Designing a Minibinder Against a Steroidobacter DUF4286 Protein

The target is a DUF4286 family protein from Steroidobacter. Its binding site comprises a helix, the loop that follows it and a nearby strand.

Target sequence: MARYVFAVQSNAADGLEQEYNEWYSGQHLKDVLACPGVVGARRLTLADKQILPTPHVFKYFCLYEIELDDLQTFIDALMSRAGTERMPINKAMGNSLPVFWQVIE

Starting binder, a helical protein of 88 residues: MRRRRRLVRRLRRLVRRADRMDAAEFRELRRTAKELAEVSEASGESPETSSRLDFYYQLLRSIPPEEYRDFRSFPALRRFLQRILDVA

Co-folded model of the target and the binder:
């Protein structure tokens, strides 16, 4: 059984940050946690201190911990559920960058 | 109804060319997916279809059209585009 992190960087749509956070924390997090293999989730926001004051693209980060033999099982579940009543997607969700990382250590 | 069928036919044509689409064709595919989401929302016939298509469209925006040819040989890309067609 392999371990992964599903790292989702995202922004709220303009003017909808409150709705975005209410939906993400109140609905979306638990809907993704219900997918096969997800064992943990943590929402993050960009820290106000950085090593360099470089531009950042995303303000929010959601980290999902996944334990599965075949990551495709989670991907298939996510793709089949997103946008349905099992996993509503709120219009306050802006741009995002979802990436899977495999745990080394 | 007639507009939706035309958009589905266009989507199907483009998905069949997934391994050889150029940047302009990929822009057309993204636009078609967005239009299908909008038509599905307006009809009210299948609100889940609109929401699913919009979700897939937002993921497609992460691929710059000029970079599409770098990804078009990967089976995962054809699989993703097929999901859009299956939902539409």

The binder's third helix supplies most of the starting interface, with additions from its second and fifth. Below, target residues are labelled as such, and all others belong to the binder. Each variant is made from the best design so far, called the parent, and compared with it. All structures and outcomes come from computation, and none has been measured.

We begin with Y56F, in the third helix, where Y56 hydrogen-bonds to the backbone of target M79. The thing to know about this change is that it greatly weakens the predicted interaction. The binder can no longer be placed reliably. Since only a hydroxyl is removed, that hydrogen bond is probably an anchor.

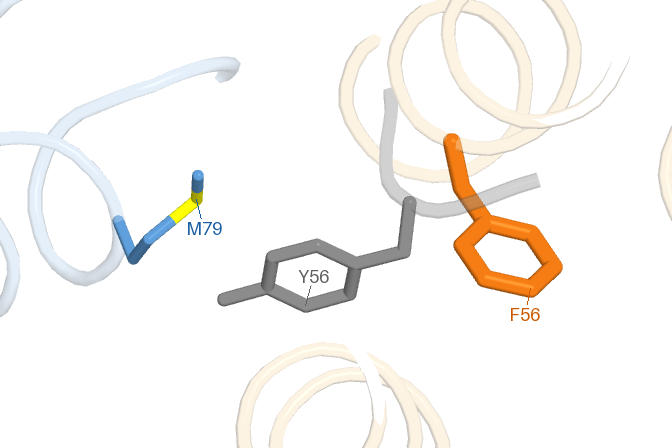
Y56F beside target M79, with the old side chain gray, the new one orange and target residues blue. In every panel, a dashed line is a polar contact in that particular model; the text counts only contacts that most of the models share.

Next come E48H and R79Y together. E48, in the third helix, rests against target T84, while R79, in the fifth, grazes target Q72. This variant should bind far less avidly than the parent. It has no dependable binding geometry, and the two effects cannot be separated.

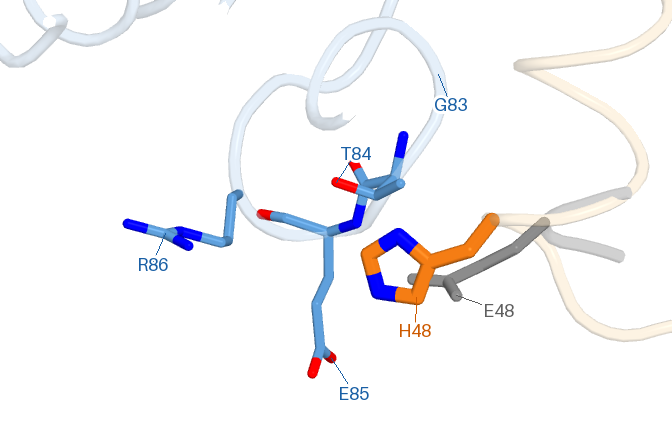
E48H, overlaid on the parent's pose, with target G83, T84, E85 and R86.

R83A shortens a fifth-helix arginine that forms a salt bridge with target D76 and lies against target M79. In terms of predicted binding, the variant is about on par with the parent, which is kept. Alanine only brushes target M79, and other contacts shift, with Y56 gaining that methionine as F55 and L59 lose it. The salt bridge appears dispensable.

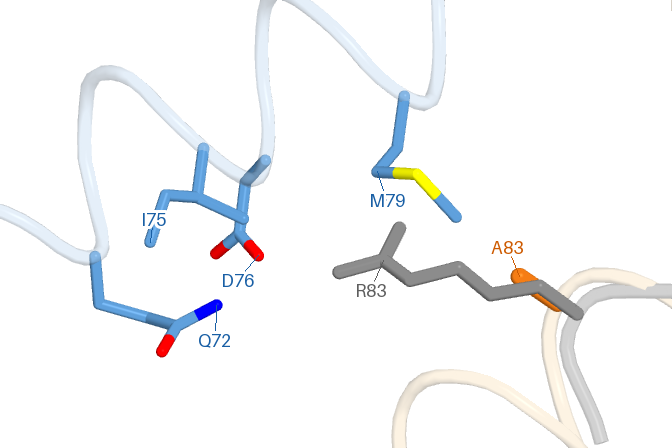
R83A with target Q72, I75, D76 and M79.

E48M replaces the glutamate beside target T84 with a flexible, nonpolar residue. Bearing this change, the binder is predicted to bind much less strongly. No trustworthy complex emerges, which suggests that similar length cannot substitute for the carboxylate.

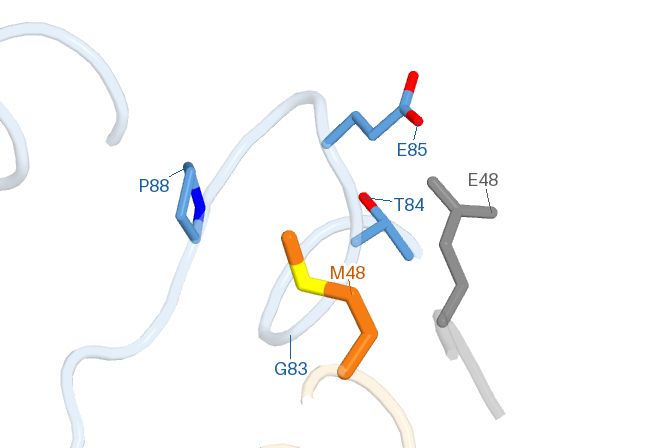
E48M with target G83, T84, E85 and P88.

E48Y puts an aromatic ring at the same contact with target T84. If it is introduced, the computed verdict is severe impairment. The binder's placement is again uncertain, perhaps because a bulky, uncharged group is ill suited to this loop.

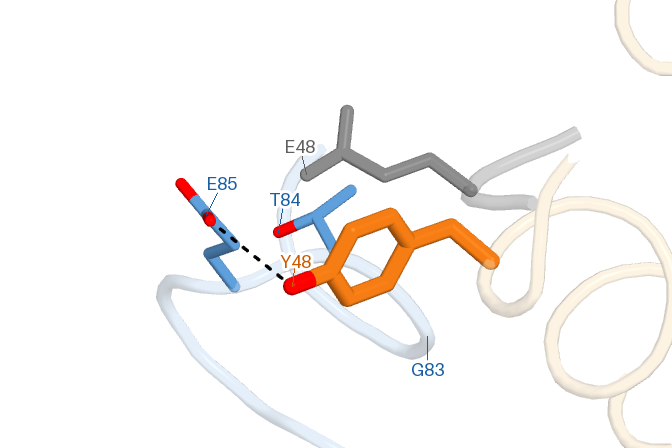
E48Y with target G83, T84 and E85.

R79L swaps the arginine that grazes target Q72 for leucine. The modelled complex is likely much looser than the parent's, with no settled arrangement. So faint a contact does not explain the loss, though the position may need a long, charged side chain.

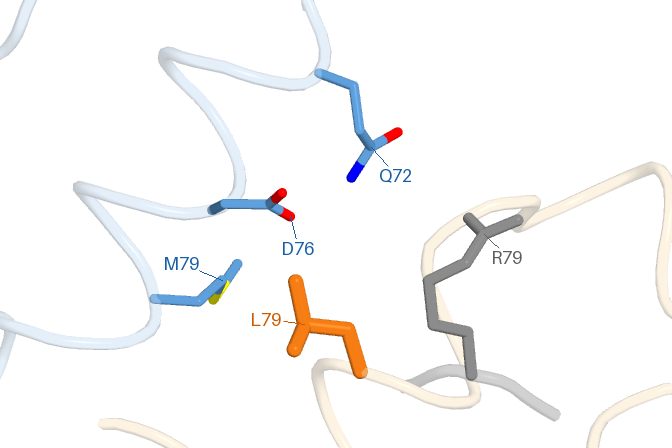
R79L with target Q72, D76 and M79.

F55W enlarges a ring nestled against target M79, A82 and I89, while R83L replaces the arginine touching target D76 and M79. The thing to know about this pair is that it sharply weakens the predicted interaction. No reliable contacts can be read. Tryptophan may be too large here, but leucine could also contribute.

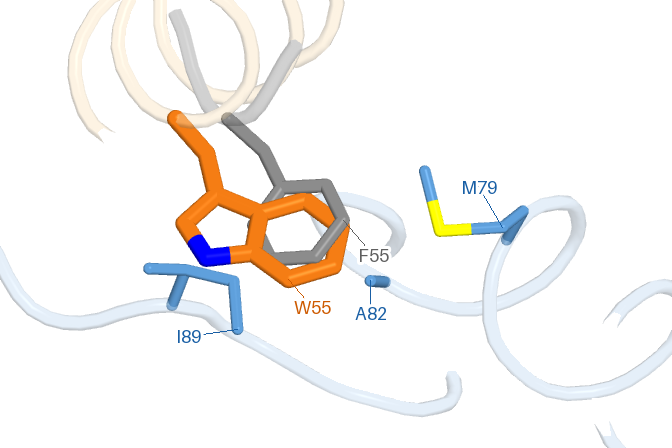
F55W with target M79, A82 and I89.

S51K lengthens the serine against target G83, and F55M removes the ring against target M79, A82 and I89. A binder with both is expected to bind far less avidly than the parent. It finds no convincing position. Lysine might crowd the loop, or methionine might fill the hydrophobic patch poorly.

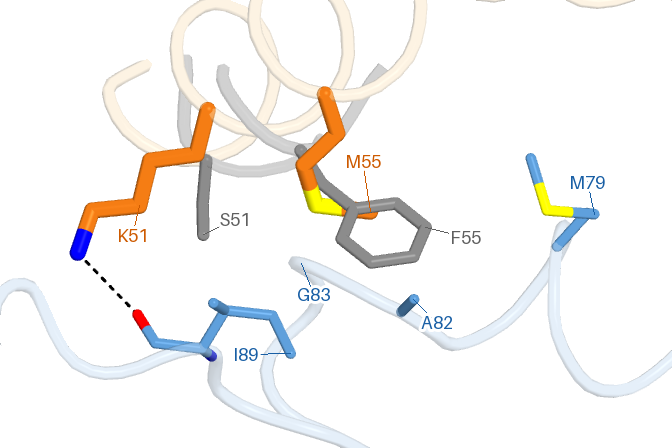
F55M and S51K with target M79, A82, G83 and I89.

E48D shortens the acid beside target T84 by one carbon. For predicted binding, this leaves the variant roughly level with the parent, and it is not adopted. Aspartate preserves the contact, and Y56 settles against target M79. Set beside methionine and tyrosine, this suggests that charge matters more than length.

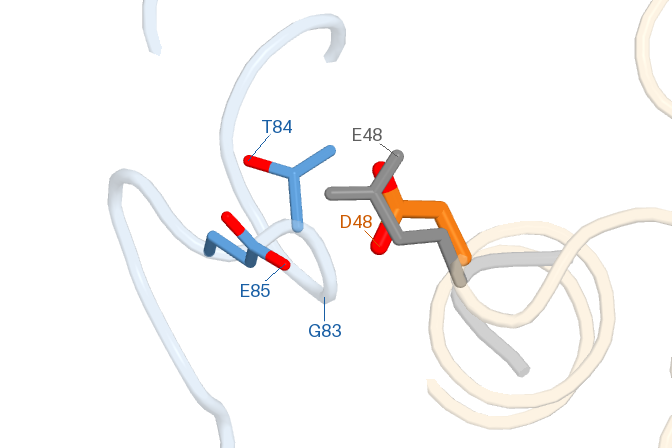
E48D with target G83, T84 and E85.

E67A alters a fourth-helix residue with no steady target contact, and R83Y replaces the arginine at target D76 and M79. Bearing both, the binder is predicted to bind more strongly, and it becomes the parent. Y83 hydrogen-bonds to target Q72 and D76 while lying against target M79. Y56 also gains contact with that methionine, and R79 with target Q72. Tyrosine plausibly suits this partly polar, partly greasy helix face, although neither change is tested alone.

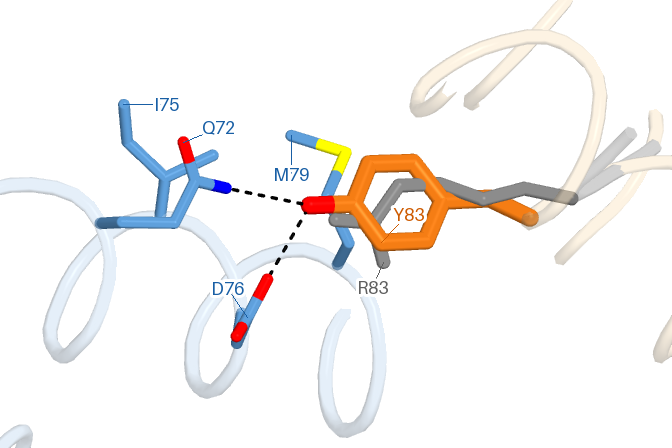
R83Y with target Q72, I75, D76 and M79.

D54F and F55Y alter neighbors in the third helix. D54 has no steady partner, while F55 meets target M79, A82 and I89. If both are introduced, the computed verdict is improvement, and both are carried forward. F54 reaches target I89, K91 and M93, and Y55 adds target M93 to the old ring's contacts. Q58 now engages target M93, G94 and the backbone of target N95, although L59 loses target M79. Broader hydrophobic coverage of the loop probably helps.

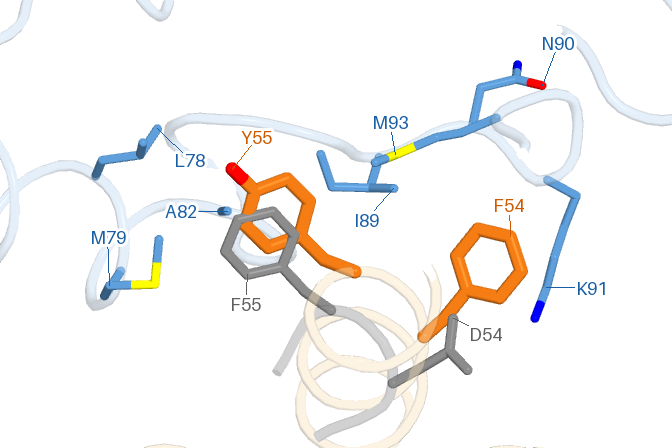
F55Y and D54F with target L78, M79, A82, I89, N90, K91 and M93.

F54L exchanges the ring against target I89, K91 and M93 for a branched side chain. The modelled complex is likely far looser than the parent's. Leucine merely skims target I89, N90 and K91, and R52 loses target T84, though Q58 gains a hydrogen bond to the backbone of target M93. Hydrophobicity without the ring's reach seems insufficient.

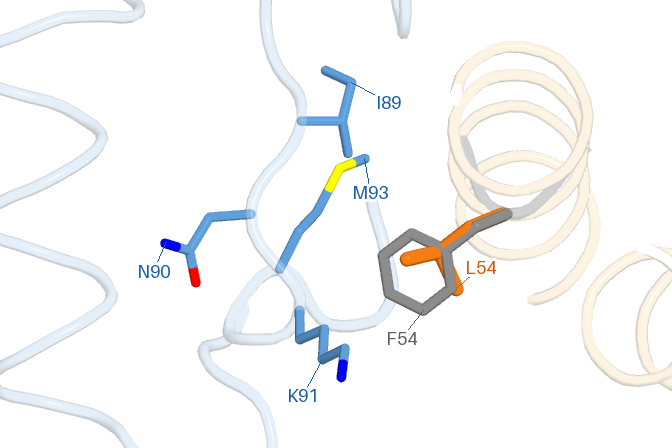
F54L with target I89, N90, K91 and M93.

E48S trims the acid at target T84, and Y55L replaces the ring touching target M79, A82, I89 and M93. The thing to know here is that the predicted interaction weakens. Serine hardly reaches the loop, L55 lacks the contact with target M79, and Y56 loses its hydrogen bond. Either change could have unseated the helix.

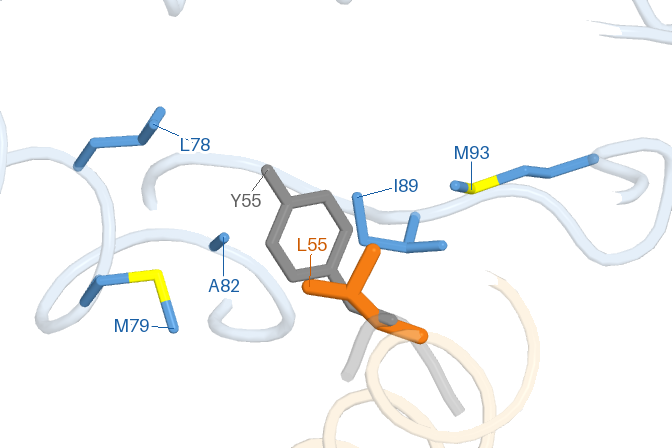
Y55L with target L78, M79, A82, I89 and M93.

F54D restores the original aspartate where the ring meets target I89, K91 and M93. This variant is expected to bind less avidly than the parent. D54 makes no lasting contact, Y55 loses target M79, and Q58 loses target M93 and G94. This single change shows that F54 contributes in its own right. The contacts do not explain why aspartate costs less than leucine.

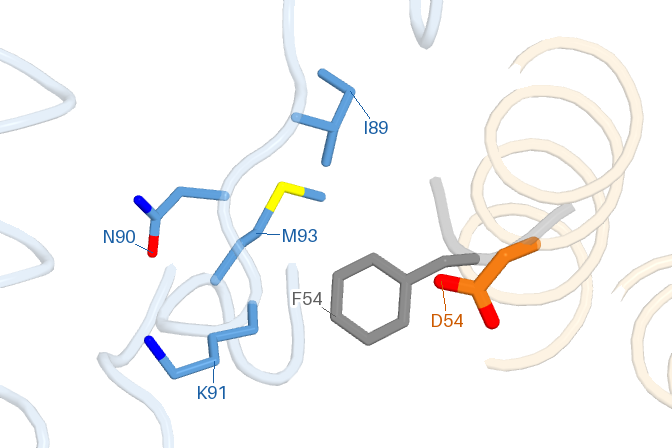
F54D with target I89, N90, K91 and M93.

E41A removes the second-helix acid that pairs with target K91. In terms of predicted binding, the variant is about equal to the parent, which stays. Alanine has no steady contact, so the salt bridge apparently adds little, as is common when water competes for the charges.

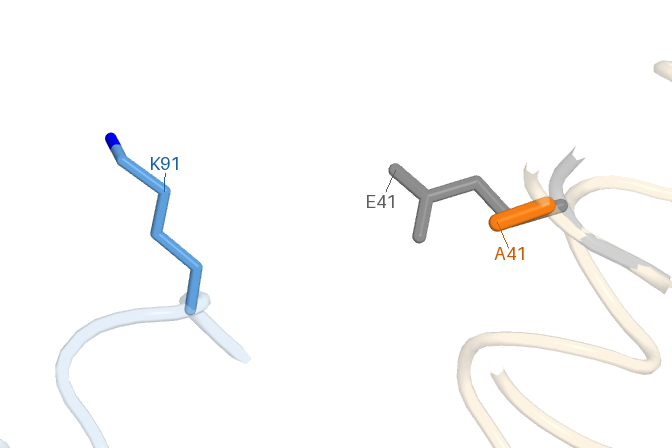
E41A with target K91.

E48I replaces the acid at target T84, while R79H replaces an arginine now hydrogen-bonded to target Q72. Bearing these changes, the binder is predicted to bind much less strongly. I48 touches target T84 and E85, H79 moves to target M79, and R52 bonds to that methionine's backbone. These contacts presumably cannot make up for the lost acid, the lost arginine or both.

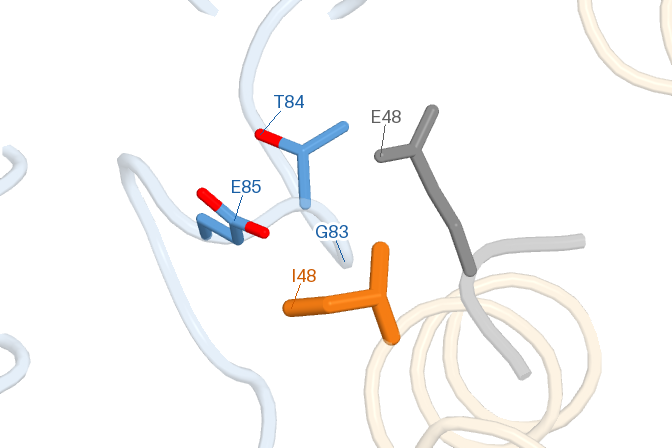
E48I with target G83, T84 and E85.

Q58F and L59W bring rings toward the target's strand. Q58 touches target M93 and G94 and hydrogen-bonds to the backbone of target N95 and S96, while L59 lies against target S96 and P98. If both are introduced, the computed verdict is impairment. The new phenylalanine retains only target M93, and W59 meets target F6, M79 and P98. Although R61 and R79 gain polar contacts, F54 loses its hold on the loop, suggesting that the added bulk displaces the helix.

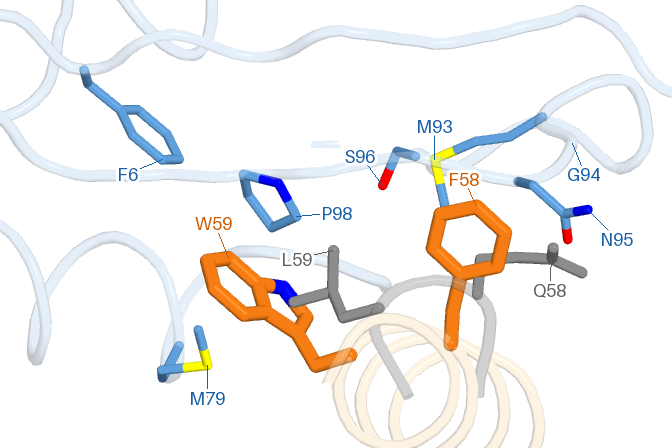
L59W and Q58F with target F6, M79, M93, G94, N95, S96 and P98.

A37V enlarges a second-helix residue that has no steady target contact. The modelled complex is likely tighter than the parent's, and this variant becomes the parent. Valine makes no steady contact either, but L59 regains target M79 as F80 loses it. The effect may be indirect, through packing within the binder, but the contacts do not establish a cause.

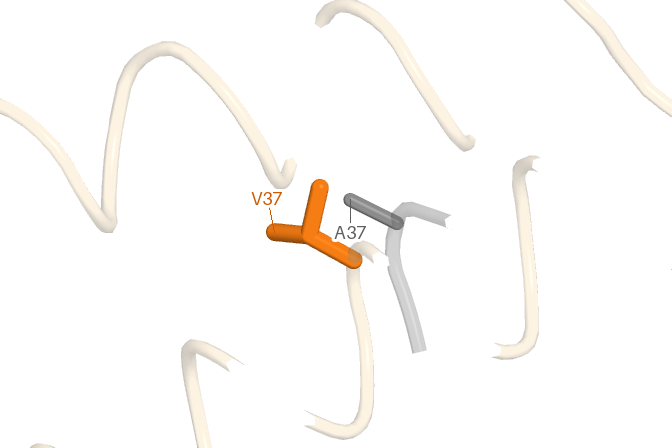
A37V, with no target residue near enough to be drawn.

R61Y replaces a third-helix arginine resting on target N95, and Y83F removes the hydroxyl from the tyrosine bonded to target Q72 and D76. The thing to know about this pair is that it greatly weakens the predicted interaction. Y61 has no steady partner, and F83 keeps target M79 without the hydrogen bonds. Y55 and L59 also lose that methionine. The missing hydroxyl is a plausible cause, but R61Y may share responsibility.

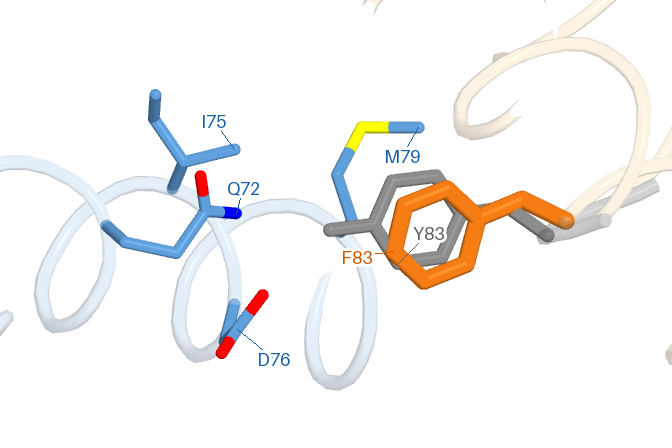
Y83F with target Q72, I75, D76 and M79.

The best design overall carries A37V, D54F, F55Y, E67A and R83Y. It is predicted to bind far better than the starting binder, and its interface is modelled with confidence.

Final sequence: MRRRRRLVRRLRRLVRRADRMDAAEFRELRRTAKELVEVSEASGESPETSSRLFYYYQLLRSIPPEAYRDFRSFPALRRFLQYILDVA

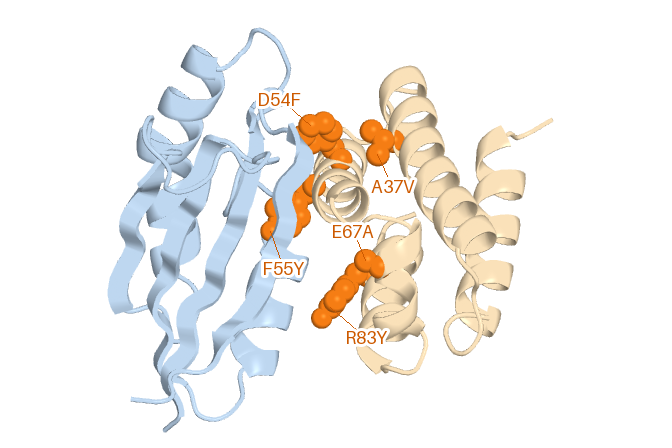
The whole final complex, with the target pale blue, the binder pale orange and side chains that differ from the start as orange spheres.

Against this target, the predictions favor an aromatic core on the binder's third helix: phenylalanine at 54 against target I89, K91 and M93, tyrosine at 55 spanning target M79, A82, I89 and M93, and tyrosine at 56 bonded to the backbone of target M79. Around that core they favor an acid at 48 and arginine at 79, with valine at 37 away from the interface. Evidence from paired changes also supports a small serine at 51, glutamine at 58 and leucine at 59 along the target's strand, arginine at 61, and tyrosine at 83 reaching target Q72 and D76.

The predictions argue against removing the hydroxyl at 56 or the ring at 54, and against hydrophobic replacements at 48 or 79. Less certainly, they disfavor tryptophan or nonaromatic residues at 55 and paired rings at 58 and 59. The salt bridges to target D76 and K91 appear expendable, so well-fitted rings and well-placed hydrogen bonds take priority.